The target is a Planctomycetia protein of the polyketide cyclase / dehydrase and lipid transport family.

Target sequence: MGHLAFNQQIAAPVDTVFAIATDLPRAAEHIAGIDRVELLTDGPVGLGTRWRETRTMFGRESTEELAITQFEPPRGYTVSSNSCGAQFDCRFDFSPTDGGTLMSLELDWRAVSVFAKLMSPLSGMMVGSIEKAMRQDLLDLKHAAETKAD

Starting minibinder: GERFPTDEELIDRFNSIAEKIKEADDDDFDEDIKIEIMFLMFDASDYYERNGSLSDELLEAYRDFLKKYSKRR

In silico complex, binder last:
């Protein structure tokens, strides 16, 4: 069982930030850590959208299947996945502020397989790497949203 | 094509990392060792999902590694 939370102030209107955050076909253009995105579902991005997202980590490609499991535009959405027997749920919230938008992220995970429970003593080692990657993704998103708002 | 790790390969990797941790300097639990552990966890997860279990020998290698890992922390 684990939890991470952080915020990012973005100098752009909520609708702009939400649109860029959910523009999955162009995610690799905005987020440096994403090599490519392959949509698995048809139609506009929304509840039930699934995709494969490929990243390169220290010279090794890794592909995860992700899904939108809650979708409430423009206020927020949830992205969910299962990786190595652990269930991950990432909630994104978007709140208007005087300076633009406060984007909030909450990541929760829990071991669901016997293997993941066995390996749980090592999970703390991975938290820093997860946090670093997610913070960089938010900074890339901030840059993209602020550039488009100009 | 993808080649999948065998039980023996995973055992060897757990034993190899355990020796690296044992021999590392106090300040030198470095990022390379953490990266190796992370990929070993991914490959062991894939092995478990394919086979439904871990062998007794693999579990012993993991427990030995974990003892050394825990002492370094």
């Amino acid at each position: 069982m684990g939890h991470l939370a952080f915020n990012q102030q973005i100098a752009a209107p909520v609708d702009t930030v939400f649109a860029i955050a959910t523009d999955l076909p162009r995610a690799a253009e905005h987020i440096a850590g994403i090599d490519r995105v392959e949509l698995l579902t048809d139609g506009p991005v929304g509840l039930g959208t699934r995709w494969r997202e490929t990243r390169t980590m220290f010279g090794r490609e890794s592909t995860e299947e992700l899904a939108i499991t809650q979708f409430e535009p423009p206020r927020g959405y949830t992205v969910s996945s299962n990786s190595c027997g652990a269930q991950f749920d990432c909630r994104f919230d978007f709140s208007p502020t005087d300076g633009g938008t406060l984007m909030s992220l909450e990541l929760d995970w829990r071991a669901v397989s016997v293997f993941a429970k066995l390996m749980s003593p090592l999970s703390g080692m991975m938290v820093g790497s997860i946090e670093k990657a997610m913070r960089q993704d938010l900074l890339d998103l901030k840059h993209a949203a602020e550039t488009k708002a100009d | 094509g993808e080649r999948f790790p065998t039980d023996e390969e995973l055992i060897d990797r757990f034993n190899s990392i355990a020796e690296k941790i044992k021999e590392a300097d106090d300040d030198d639990f470095d990022e390379d060792i953490k990266i190796e552990i992370m990929f070993l966890m991914f490959d062991a997860s894939d092995y478990y999902e394919r086979n439904g279990s871990l062998s007794d020998e693999l579990l012993e290698a993991y427990r030995d590694f974990l003892k050394k890992y825990s002492k370094r922390r």

Every structure and outcome here came from a model's prediction, not from an experiment.

The first mutant was F65L/Y69W. Predicted verdict: neutral, so the starting sequence remained the working design. On the binder's third helix, Phe65 had rested against target Leu122, which the shorter leucine only grazed. Trp69 kept the tyrosine's contact with target Met125 but not with Leu122. The thinner contacts did not explain why the pair cost so little.

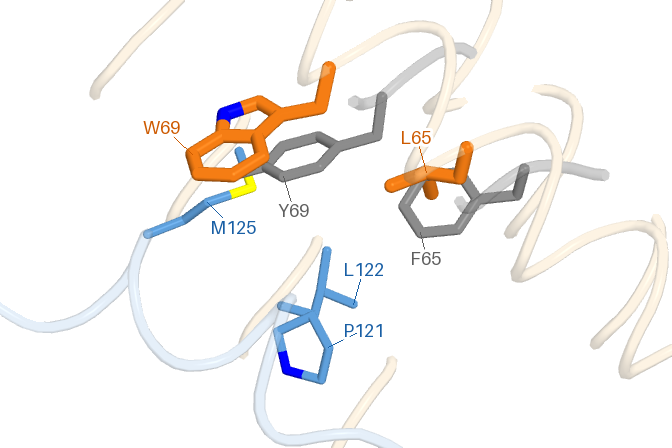
Y69W and F65L beside target Pro121, Leu122 and Met125, with old side chains in gray, new ones in orange and target residues in blue. Each close-up shows one of several predicted models, with close polar atoms joined by dashes; some don't hold up in repeat predictions, and the text doesn't count them.

Bottom line on M41I/R72Y: improved predicted binding, and it became the working design. Met41, on the binder's second helix, had lain against target Leu122 and Met126, whereas isoleucine met Phe115 and Leu122. Neither arginine nor tyrosine at binder position 72 made steady contact. A stiffer, branched side chain may have suited this hydrophobic patch, though the two substitutions were never separated.

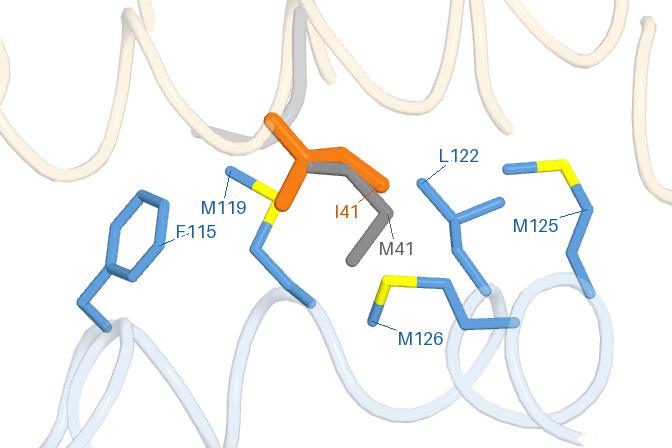
M41I among target Phe115, Met119, Leu122, Met125 and Met126.

Were the binder to take on K34Q, the computed result would be a large improvement in binding, and this substitution was carried forward. Lys34, on the second helix, had simply leaned on target Met125. Glutamine sat against target Met126 and Ser129 and hydrogen-bonded to both the serine's backbone and its side chain. An amide can donate and accept hydrogen bonds, which probably suited this polar spot. Binder Glu31 and Asp32 also reached target Phe58, and Glu31 formed a salt bridge with target Lys132, while some packing on target Phe115 was lost.

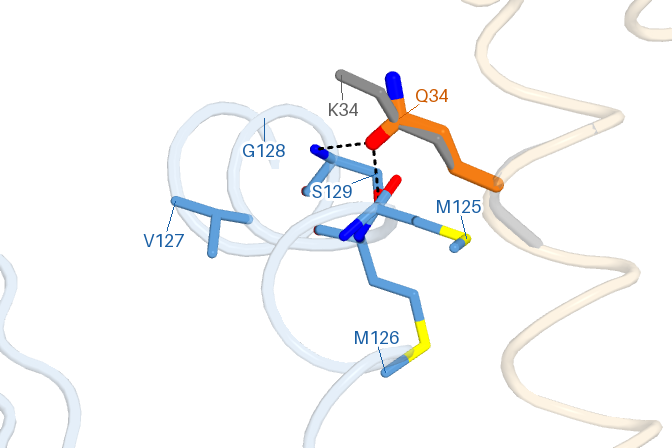
K34Q near target Met125, Met126 and Ser129, with the old binder laid onto the new pose.

Where A24L/L66V was made, predicted affinity fell sharply, and the mutant was dropped. Binder position 24, in a loop, had no steady target contact either way. On the third helix, Val66 kept the leucine's contact with target Pro121 and added Leu122. Elsewhere, binder Gln34 and Ile37 came off target Met126, and binder Ile41 off target Cys84, so the pair may have unsettled the second helix indirectly.

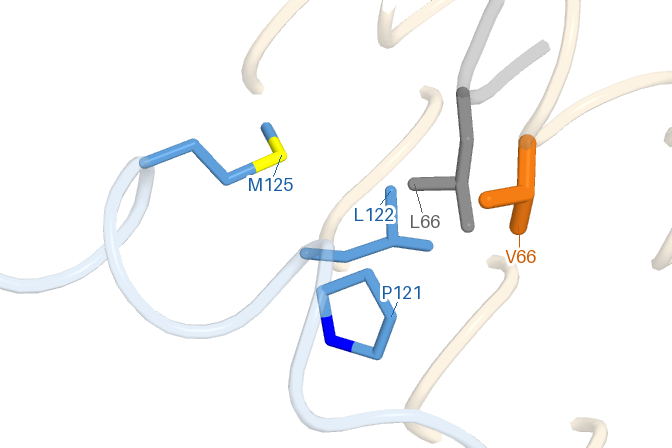
L66V beside target Pro121, Leu122 and Met125.

Upon F39Y/F65L, the complex was predicted to form far less readily, leaving the working design unchanged. Phe39, on the binder's second helix, had covered target Met57, Arg60 and Ser62. Tyrosine hydrogen-bonded to the backbone of Met57 and Arg60 but packed only against Arg60. Binder Leu65 lost the phenylalanine's contacts with target Leu122 and Met125. F65L had been tolerated earlier, which cast some suspicion on the tyrosine, but that was in another background with another partner.

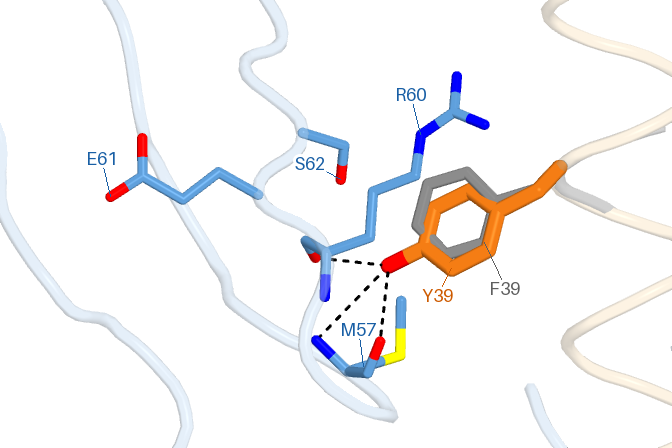
F39Y beside target Met57, Arg60, Glu61 and Ser62.

One would expect the Y62W mutant to bind much more weakly than the working design, and it was set aside. Tyr62, on the binder's third helix, had nestled among target Leu118, Met119 and Leu122 while hydrogen-bonding to the Leu118 backbone. With tryptophan, the binder could not be placed reliably. The bulkier ring, lacking the hydroxyl, plausibly could not reproduce that fit.

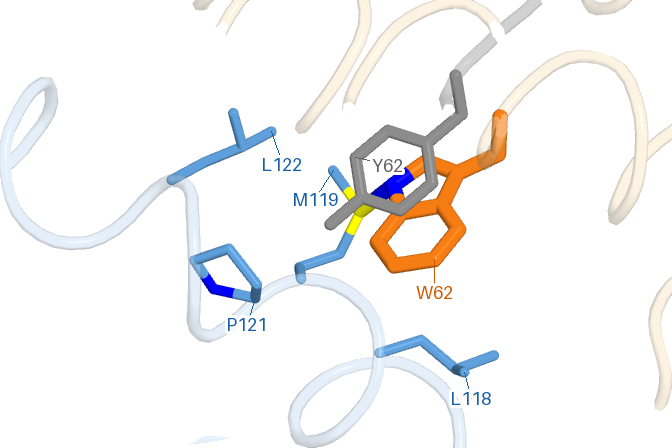
Y62W among target Leu118, Met119, Pro121 and Leu122.

Next came Q34L. Predicted verdict: a large loss, so glutamine stayed. No trustworthy arrangement of the complex emerged. Leucine is close to glutamine in size, but its side chain cannot hydrogen-bond to target Ser129, which suggested that binder position 34 needed polar chemistry as well as bulk.

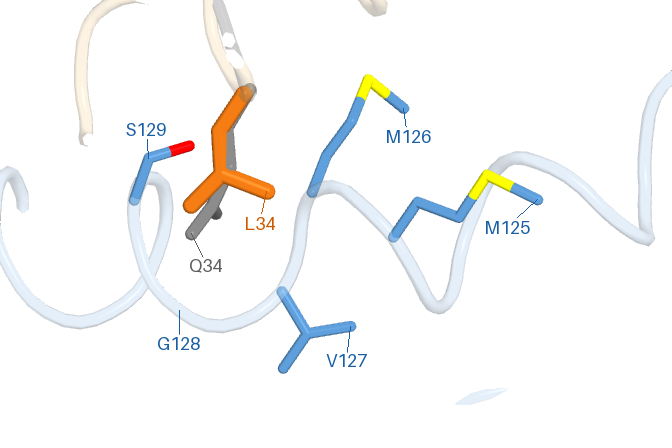
Q34L near target Met125, Met126 and Ser129, with the mutant laid onto the earlier design's pose.

Bottom line on F39L/L54M: much poorer modelled binding, and neither substitution was kept. Binder Leu39 touched target Phe58 and Arg60, giving up Met57 and Ser62. In a binder loop, Met54 extended the leucine's contact with target Leu118 to Phe115 and Met119. The whole binder shifted, however, and its Glu31 lost both target Phe58 and the salt bridge to Lys132. The added hydrophobic contacts apparently did not compensate.

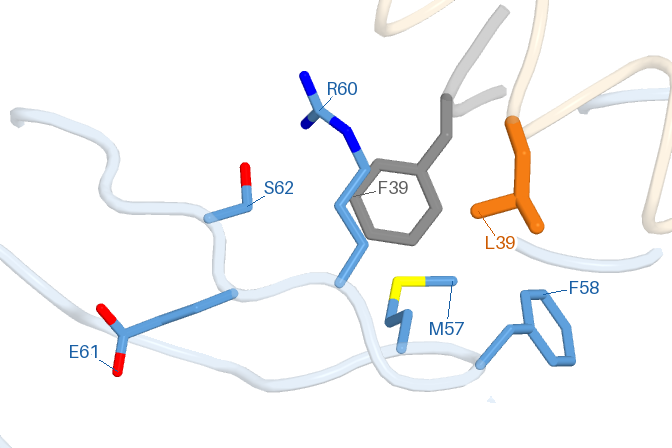
F39L beside target Met57, Phe58, Arg60 and Ser62.

Were the binder to take on F39H/I41V, the expected result would be a large loss of binding, so the working design stood. Binder His39 hydrogen-bonded to target Arg60 and the Phe58 backbone but no longer covered Met57 or Ser62. Binder Ile41 had been seated against target Cys84, Leu122 and Met126, while the smaller valine merely brushed Phe115 and Leu122. Binder Gln34 lost packing too. New hydrogen bonds again seemed a poor trade for close nonpolar contact.

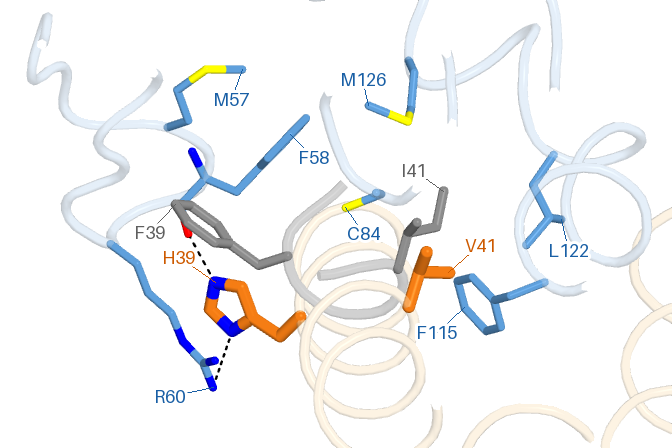
F39H and I41V with target Met57, Phe58, Arg60, Cys84, Phe115, Leu122 and Met126.

Where Q34E was made, computed affinity dropped steeply, and glutamine was again retained. Binder Glu34 touched only target Met125, with no hydrogen bonds to Ser129, and binder Glu31 and Asp32 left target Phe58. Glutamate has nearly glutamine's shape but is charged and cannot donate a side-chain hydrogen bond. Together with the lysine and leucine results, this pointed to the neutral amide as the useful feature.

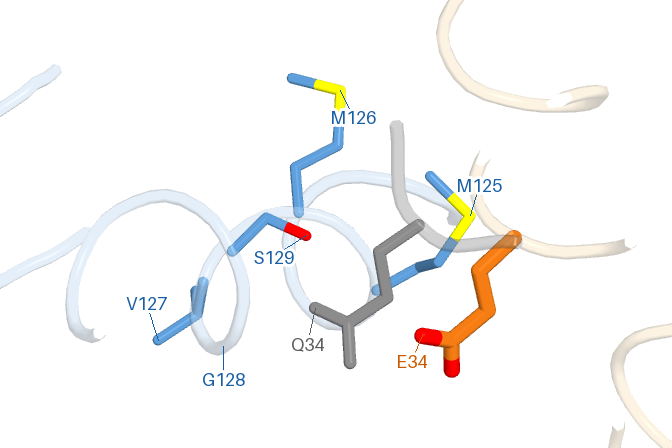
Q34E near target Met125, Met126 and Ser129.

Upon I41M/D43F, the modelled complex formed far less readily, and the mutant was discarded. It had no dependable binding geometry to inspect. Phenylalanine removed the charge with which Asp43, on the binder's second helix, had paired with target Arg60, and methionine undid the earlier change at position 41. Either could have contributed.

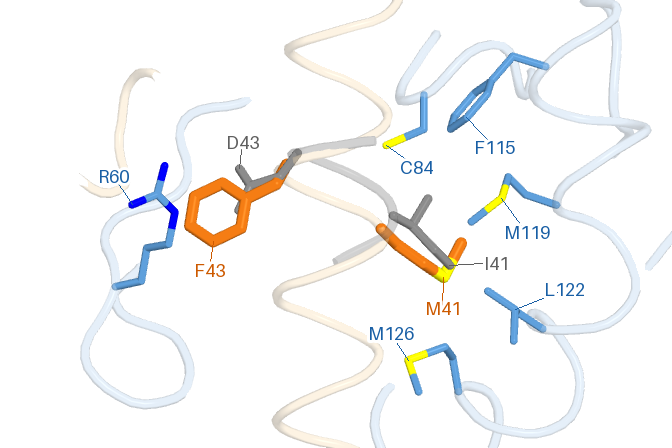
I41M and D43F with target Arg60, Cys84, Phe115, Leu122 and Met126.

One would expect the Y69N/R73M mutant to bind more tightly than the working design, which it replaced. Binder Asn69 still touched target Met125, as the tyrosine had. At the binder's C-terminus, Arg73 had made no steady contact, whereas methionine lay against target Pro121 and Met125. Binder Tyr72 now joined in on Met125, and binder Ile41 regained target Phe115. A nonpolar tail covering this hydrophobic surface was a likely explanation, although neither substitution was tested alone.

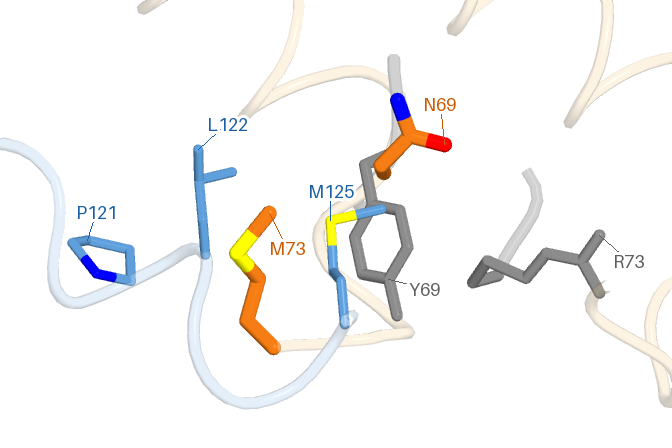
R73M and Y69N beside target Pro121, Leu122 and Met125, with the old binder laid onto the new pose.

Then came E31R/F39V. Predicted verdict: a loss, and it was not adopted. Glu31, on the binder's second helix, had touched target Phe58 and formed a salt bridge with Lys132; arginine instead put a positive charge near that lysine. Binder Val39 reached target Arg60 but not Met57 or Ser62. Both repulsion and reduced packing may have mattered.

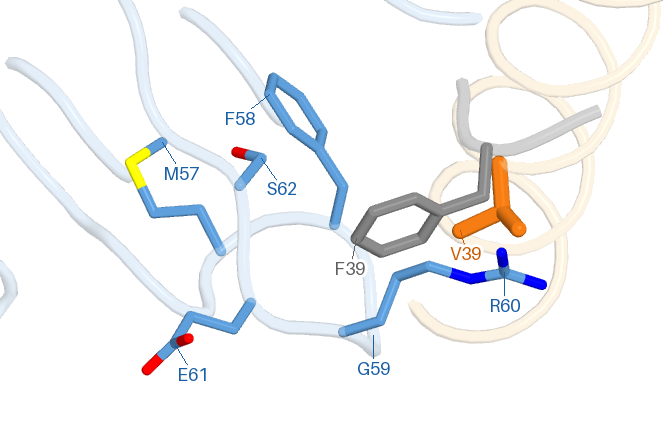
F39V beside target Met57, Phe58, Arg60 and Ser62.

Bottom line on S45D/L54A: far poorer predicted binding, so the working design held. Ser45, on the binder's second helix, had sat against target Cys84 and Phe115, and binder Leu54 against target Leu118. The mutant's position on the target was too uncertain to interpret. A carboxylate in those nonpolar surroundings would probably be costly, and alanine may have been too short to reach Leu118.

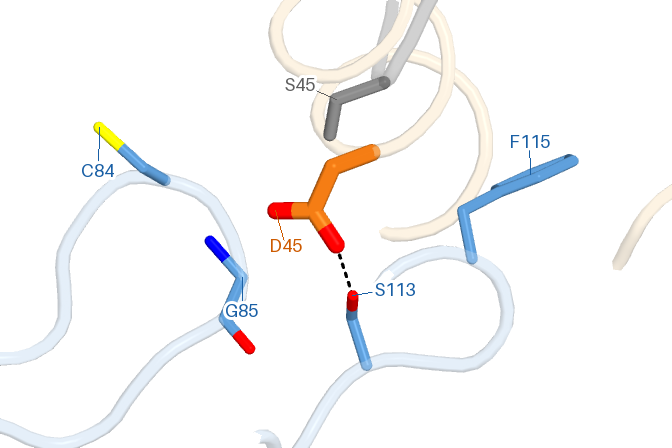
S45D beside target Cys84, Gly85, Ser113 and Phe115.

Were the binder to take on E31R/F39M, the modelled result would be a loss of binding, and this mutant was also left behind. Binder Arg31 again replaced the salt bridge to target Lys132 with a like charge. Binder Met39 held target Met57 and Arg60 but missed Ser62, and binder Met38 came off Met57. The shared charge reversal was a reasonable suspect, but both E31R mutants also lacked Phe39.

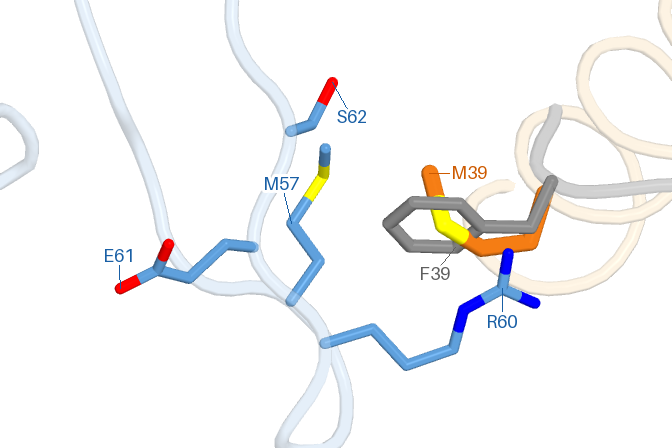
F39M beside target Met57, Arg60, Glu61 and Ser62.

Where F29Y was made, predicted affinity was about preserved, and the working design kept phenylalanine. Either ring in this binder loop rested on target Met125, and tyrosine added a hydrogen bond to its backbone. That bond may only have repaid the cost of taking the hydroxyl out of water.

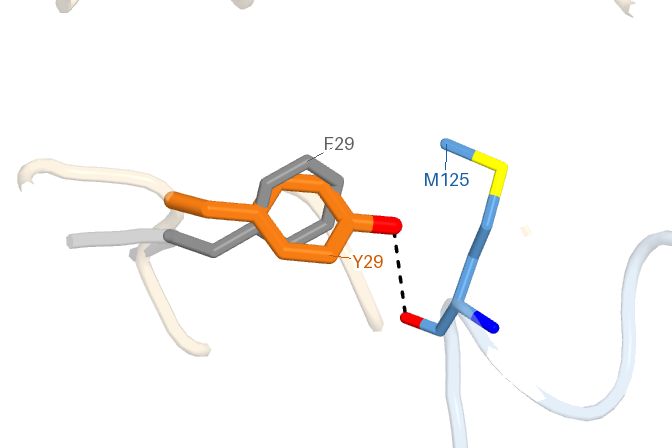
F29Y beside target Met125.

The best design overall carried K34Q/M41I/Y69N/R72Y/R73M. It was predicted to bind far better than the start, with a confidently modelled interface.

Final sequence: GERFPTDEELIDRFNSIAEKIKEADDDDFDEDIQIEIMFLIFDASDYYERNGSLSDELLEAYRDFLKKNSKYM

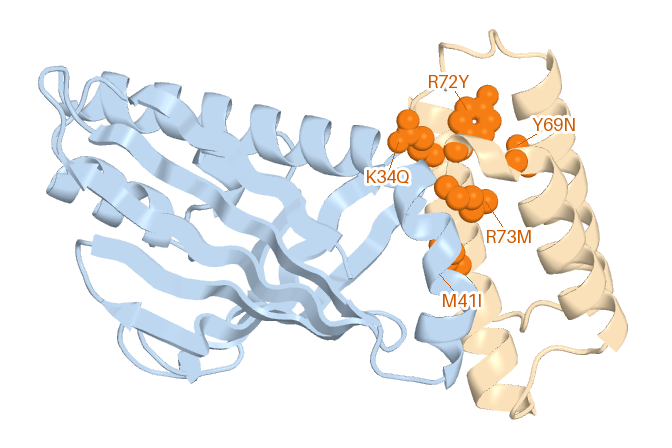
The whole final complex, with the target in pale blue, the binder in pale orange and the side chains that differ from the start as orange spheres.

For this target, the predictions favored broad hydrophobic coverage of the helical surface from Phe115 to Met126. The binder supplied it with isoleucine at 41, aromatic rings at 29, 48, 62 and 65, leucines at 54 and 66, and a tail ending in Tyr72 and Met73. Against target Met57, Arg60 and Ser62, phenylalanine was preferred at binder position 39, although every alternative came with a second substitution.

The clearest preferences, both from single substitutions, were for binder Gln34, with its amide bonded to target Ser129, and binder Tyr62, bonded to the target's Leu118 backbone. The paired mutants more tentatively favored acidic residues at binder positions 31 and 43, opposite target Lys132 and Arg60, and a small, uncharged residue at binder position 45. The changes to avoid in the binder were a charged or purely nonpolar side chain at 34, a bulkier ring at 62 and, less certainly, a positive charge at 31, shorter hydrophobic side chains at 41, 54 or 66, and hydrogen bonds gained at the expense of packing at 39.